The starting design was a helical minibinder of 84 residues that lay with its first and fourth helices against a largely helical face of the target, a DUF86 domain-containing protein from Cyanophyceae. All structures and effects on binding described here came from computation rather than experiment.

Target sequence: MSQFNTSVIWRRLEKISSLIARLKKFNTMTLTDYLESEDNQLIAERLIQLCAEAALDINKYLLSQLGILENRAHWTNKDYFLEASHQKILTSEVARELADAASMRNILVHLYLDINPEIVFNSIHKSIRYYPLYVSQIAEYLDSLRGD

Starting design: SEEELRSYERLLAVALNEFDLPPDAKAVLRDQLEKGGDAEEFKKAVKEIIKGLDTSTETGKQIARLLLRAVKQKERLAAAKAAQ

Co-folded model of the target and the binder:
């Protein structure tokens, strides 16, 4: 019997919110300024990685509670976001946009290569736009589990 | 109950923290949370806020959905108190 614990999810949503608040400091930064600062590049990369990891953890947990993951041996990180949309937890737009961010997380963690900082810079703005929507949609879903 | 109250507060916290609401909308929502008022007052306040949103955007739609759900939870809290 699985033990569903929504407090674990709420703590991860709070972490995403905190990470996004830090990412918002980049809203007024030009690409040129970003490219000239290795420190800002490292900070942004880490913040994006941590957001994606927290959201993937939430998605995996929720889909596991629905019994979805037992038959999906070859799922990629993108599949967890797309299936959350199929289950109507996320809207299709949020799922698609954050699925792309989940692919970037794979590059940041596993390839150990120089990452094109222009691609990371563009991902900052998408993250600031779409993670607040993600947090809201997960919160709405968790509230619906209390019995609508 | 306390679970219903936490849900109401969590939904409002998400709205206030995740989105750049106009300052007057923020003040209205914080006042409703702090002073309590009844569910009809809250519902009226939410409807006025939604009229000011651009609900053609996903952000505006999501804010509206979140606030209307908070109204539902406040109505459930009021019903539970009336049954005591």

Helix 1 ran between target Arg146 and Ser17. On helix 4, binder Gln62 hydrogen-bonded to target Ser136, Gln137 and Glu140, while two arginines met an acidic patch.

Step 1 changed Glu58 to Arg in helix 4. The glutamate had hydrogen-bonded to target Thr91 and touched Glu93 and Leu133. The predicted consequence for complex formation was a large loss. No reliable pose emerged, although an arginine might have been expected to suit target Glu93.

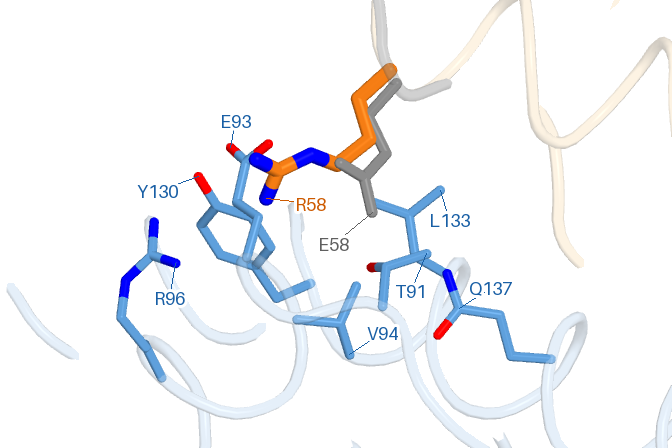
Glu58 to Arg, overlaid on the earlier pose near target Thr91, Glu93 and Arg96, with the old side chain gray, the new one orange and target residues blue. Here and below, any dashes link polar atoms that lie close in one sampled model; the text counts only contacts that most of the models share.

Step 2 combined Glu58 to Ser with Arg69 to Tyr, replacing the partner of target Thr91 and a helix 4 arginine salt-bridged to target Asp143 and Asp148. Predicted affinity was far lower than for the working design. The binder could not be placed with confidence, and the two effects could not be separated.

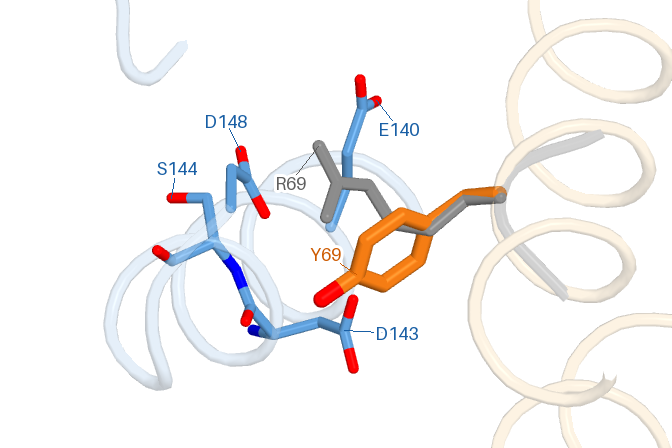
Arg69 to Tyr, overlaid on the earlier pose near target Glu140, Asp143 and Asp148.

Step 3 changed Ser7 to Lys and Arg65 to Lys. The helix 1 serine had hydrogen-bonded to target Asp143 and touched Arg146; the arginine had paired with target Glu140. The computed result was much poorer binding. Lys65 kept that salt bridge, whereas Lys7 lay beside target Arg146, suggesting repulsion between positive charges.

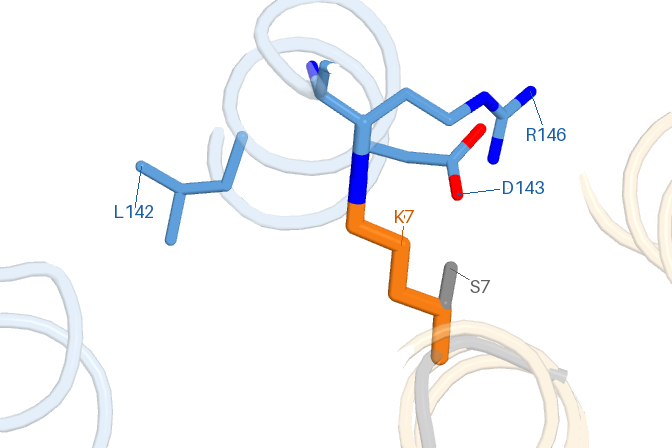
Ser7 to Lys beside target Asp143 and Arg146.

Step 4 introduced Gln62 to His and Arg69 to Lys, altering the residues bonded to target Ser136, Gln137 and Glu140 and to target Asp143 and Asp148, respectively. With both, modelled binding weakened sharply. The pose was uncertain, but histidine may have been unable to reproduce the glutamine's hydrogen bonds.

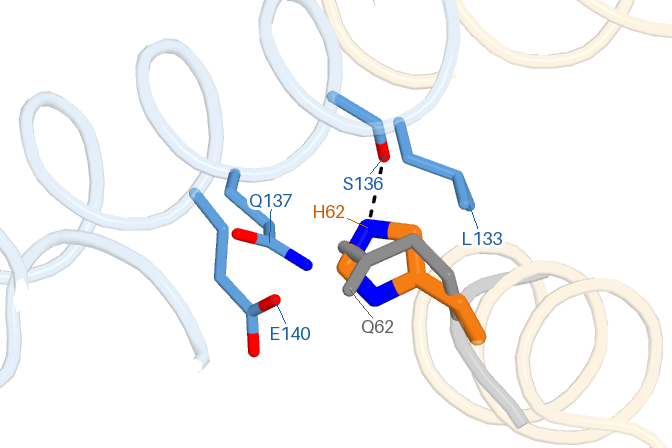
Gln62 to His beside target Ser136, Gln137 and Glu140.

Step 5 changed Arg10 to Tyr and Leu66 to Asn. The arginine had rested on target Trp10, and the leucine had grazed target Ser136. The prediction was a large loss of binding. No dependable complex was available to explain it.

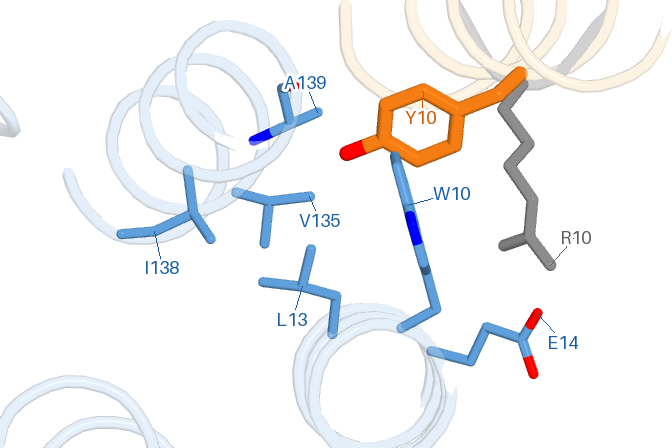
Arg10 to Tyr, overlaid on the earlier pose near target Trp10 and Glu14.

Step 6 paired Glu58 to Phe with Arg76 to Met, replacing helix 4 residues hydrogen-bonded to target Thr91 and the backbone of target Gly147. Computed affinity was far lower. The variant found no convincing placement, leaving the cause unresolved.

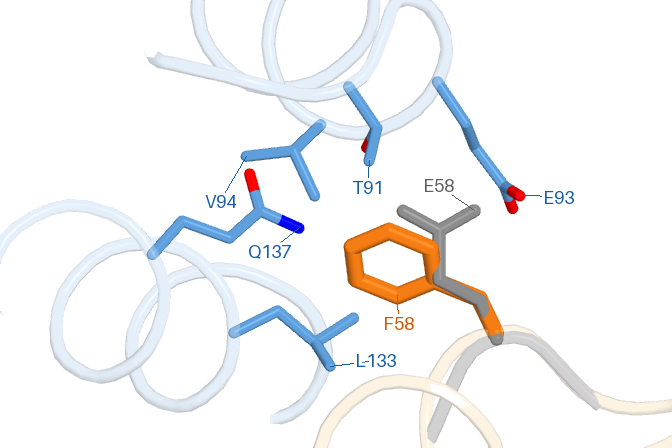
Glu58 to Phe, overlaid on the earlier pose near target Thr91, Glu93 and Leu133.

Step 7 changed Glu18 to Met in helix 1. The glutamate had hydrogen-bonded to target Ser17 while lying against Pro132 and Val135. Predicted binding improved, and this variant became the working design. Met18 touched all three plus target Ile20, and binder Val14 gained contact with target Val135. A flexible hydrophobic side chain probably suited this mostly nonpolar patch better than a carboxylate, which is costly to remove from water.

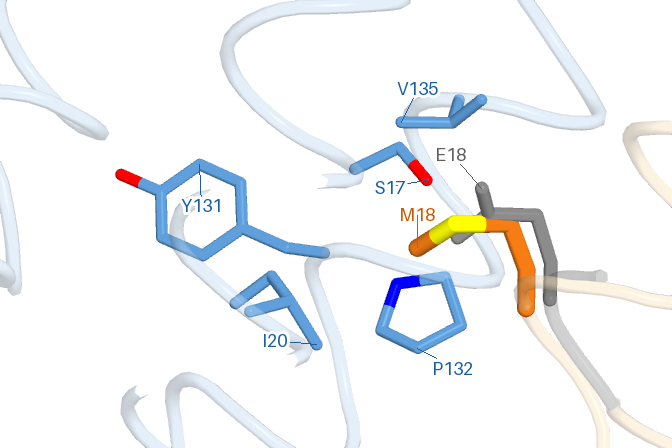
Glu18 to Met among target Ser17, Ile20, Pro132 and Val135.

Step 8 introduced Thr59 to Met and Arg76 to His in helix 4. The threonine had brushed target Leu133, and the arginine had bonded to the target's Gly147 backbone. With these substitutions, modelled binding weakened greatly. The contacts were too uncertain to show why.

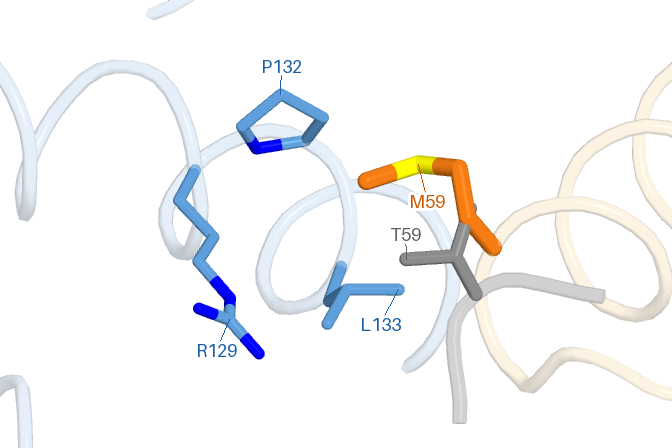
Thr59 to Met near target Arg129, Pro132 and Leu133.

Step 9 changed Glu4 to Asp and Ile63 to Leu. The glutamate had only just reached target Arg146, and the isoleucine had no persistent target contact. The predicted effect on binding was a gain, and both were carried forward. Asp4 formed a salt bridge with target Arg146 as binder Glu3 lost its own, while Leu63 stayed off the interface. The shorter acid may have paired more favorably, although neither substitution was tested alone.

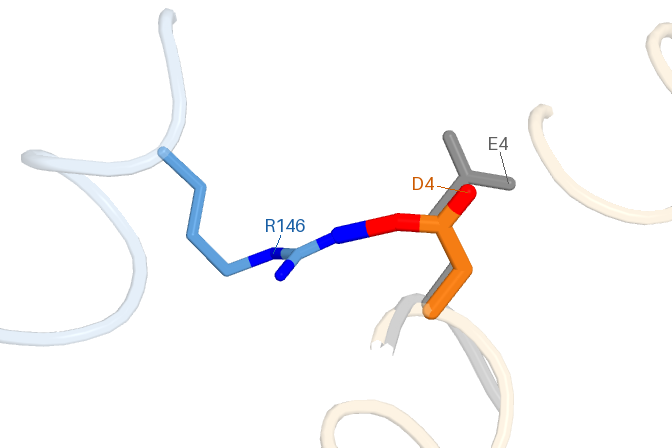
Glu4 to Asp beside target Arg146.

Step 10 combined Glu58 to Asp with Arg69 to Gln, at positions contacting target Thr91 and Leu133 and the acidic patch, respectively. Predicted affinity fell far below that of the working design. The binder shifted, with Asp58 pairing with target Arg129 and Gln69 bonding to the target's Ala139 backbone. These contacts apparently failed to compensate for the lost bridges to target Asp143 and Asp148.

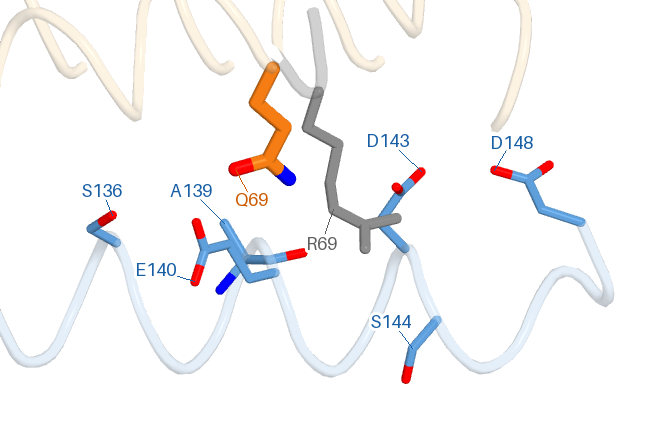
Arg69 to Gln near target Ala139, Asp143 and Asp148.

Step 11 changed Leu5 to Glu and Glu9 to Arg, two helix 1 positions without lasting target contacts. The computed result was improved binding, and both entered the working design. Neither new residue engaged the target, so the contacts did not explain the gain.

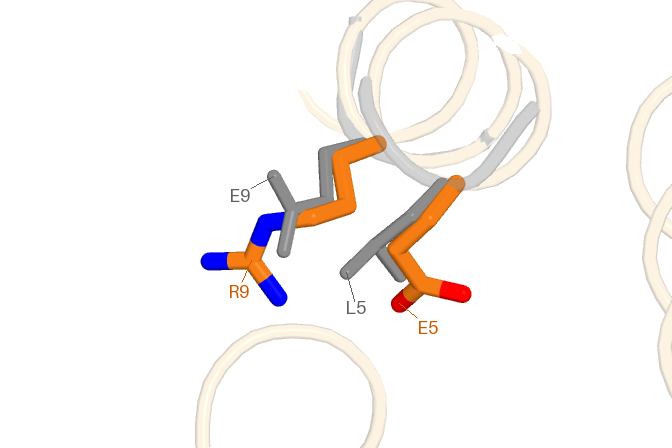
Leu5 to Glu and Glu9 to Arg, with no target residue close enough to draw.

Step 12 changed Gln73 to Glu in helix 4, where the glutamine had hydrogen-bonded to target Asp143. Predicted binding held about steady, and the substitution was not retained. Glu73 paired with target Arg146 but also sat against Asp143, so attraction and repulsion may have cancelled.

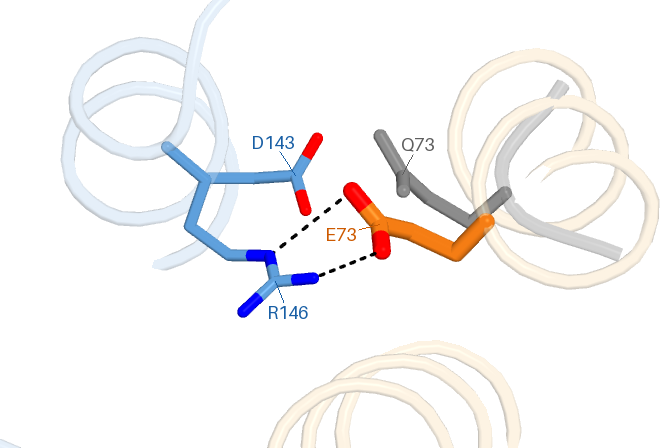
Gln73 to Glu beside target Asp143 and Arg146.

Step 13 introduced Arg10 to Pro and Leu11 to Ile. The arginine had leaned on target Trp10, and the leucine on target Ala139 and Asp143. The modelled consequence was a large loss of binding. Both new residues touched target Trp10 in a shifted pose, and binder Ser7 lost its contacts. Proline, which cannot donate a backbone hydrogen bond, may have distorted helix 1.

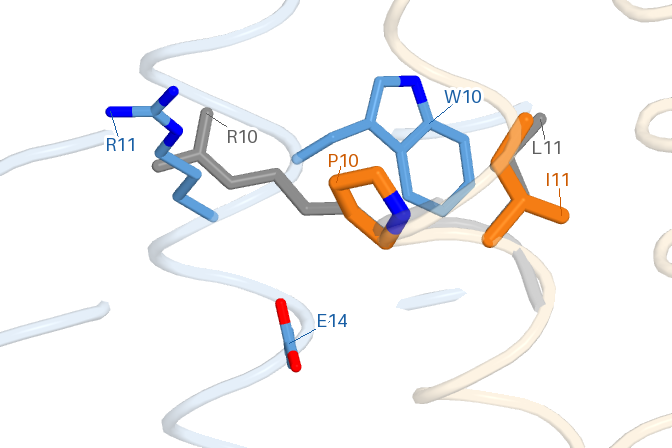
Arg10 to Pro and Leu11 to Ile near target Trp10, Arg11 and Glu14, with the old binder overlaid on the new pose.

Step 14 changed Phe19 to Ile in the loop after helix 1, where the phenylalanine had lain against target Ser136. Expected affinity was far lower. Ile19 merely skimmed target Ile128, and binder Met18 lost contact with target Ser17 and Ile20. The aromatic ring probably both covered target surface and helped seat its neighbor.

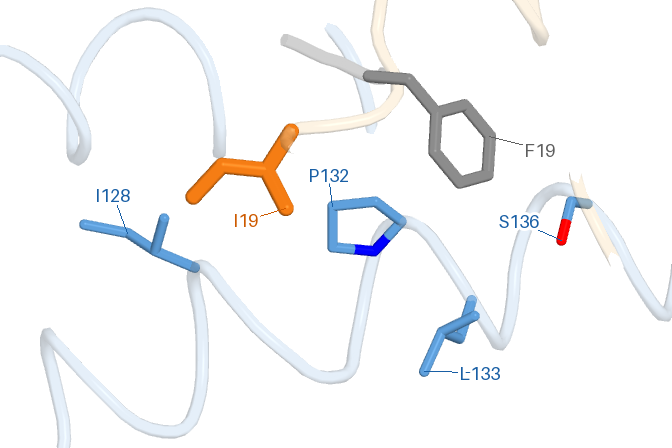
Phe19 to Ile near target Ile128, Pro132 and Ser136.

Step 15 paired Ser7 to Asp with Arg69 to Met. The serine had contacted target Asp143 and Arg146, and the arginine had bridged to target Asp143 and Asp148. Binding was predicted to improve, and both were kept. Asp7 formed a salt bridge with target Arg146, Met69 lay across target Ala139, Glu140 and Asp143, and binder Arg10 gained a bridge to target Glu14. Charge pairing and methionine packing plausibly outweighed the lost bridges, though their shares were unknown.

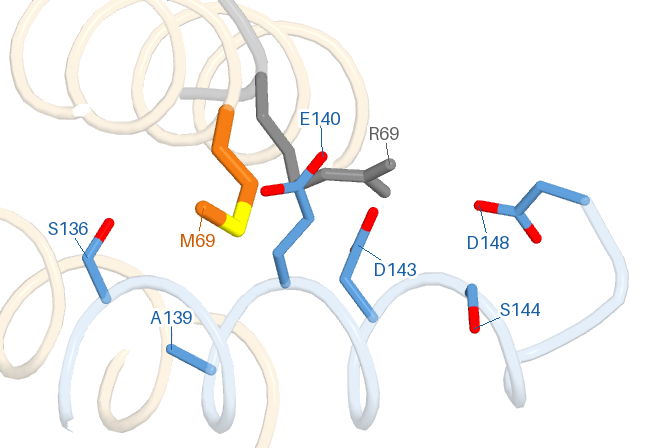
Arg69 to Met near target Ala139, Glu140 and Asp143.

Step 16 changed Asp4 to Ala and Met69 to Glu, replacing a partner of target Arg146 and the residue covering target Ala139, Glu140 and Asp143. With this pair, computed binding weakened severely. Ala4 could form no salt bridge, and Glu69 brought negative charge next to target Asp143. Either could have accounted for the decline.

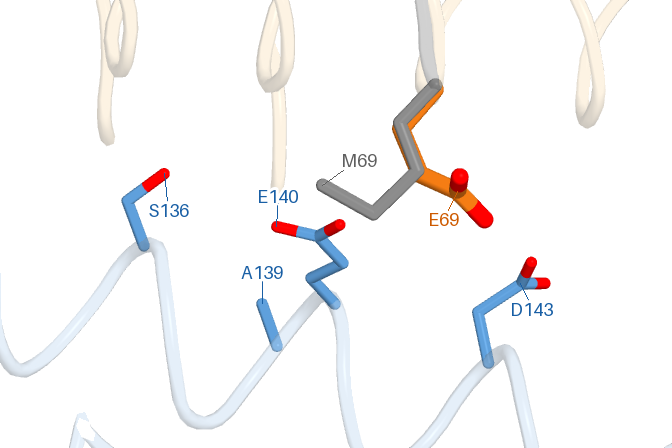
Met69 to Glu near target Ala139, Glu140 and Asp143.

The best design came from step 15 and was predicted to bind far better than the start. It carried Glu4 to Asp, Leu5 to Glu, Ser7 to Asp, Glu9 to Arg, Glu18 to Met, Ile63 to Leu and Arg69 to Met.

Final design: SEEDERDYRRLLAVALNMFDLPPDAKAVLRDQLEKGGDAEEFKKAVKEIIKGLDTSTETGKQLARLLLMAVKQKERLAAAKAAQ

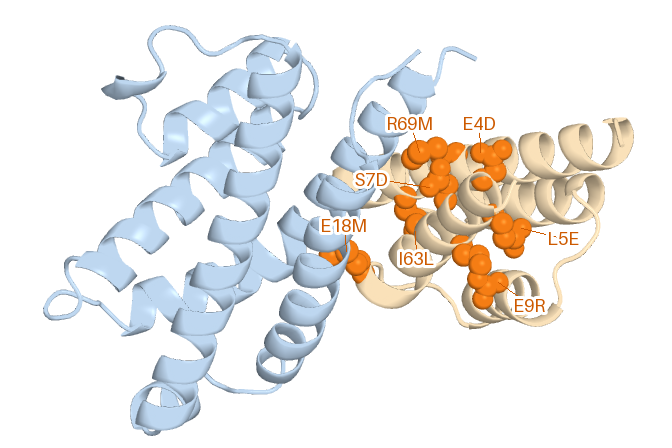
The final complex, with the target pale blue, the binder pale orange and side chains that differ from the start as orange spheres.

Along helix 1 and its loop, the predictions favored acids at binder positions 4 and 7 facing target Arg146, arginine at 10 against target Trp10 and Glu14, and methionine at 18 with phenylalanine at 19 on the nonpolar surface around target Pro132. On helix 4, the favored design kept Glu58 and the hydrogen-bonding Gln62, packed methionine at 69, and met the target's acidic patch with Arg65, Lys72 and Arg76.

The predictions disfavored every variant that replaced Glu58, for reasons the contacts left unclear, as well as exchanging the ring at 19 for isoleucine. Paired substitutions argued less directly against proline within helix 1, positive charge at binder position 7 and negative charge at 69.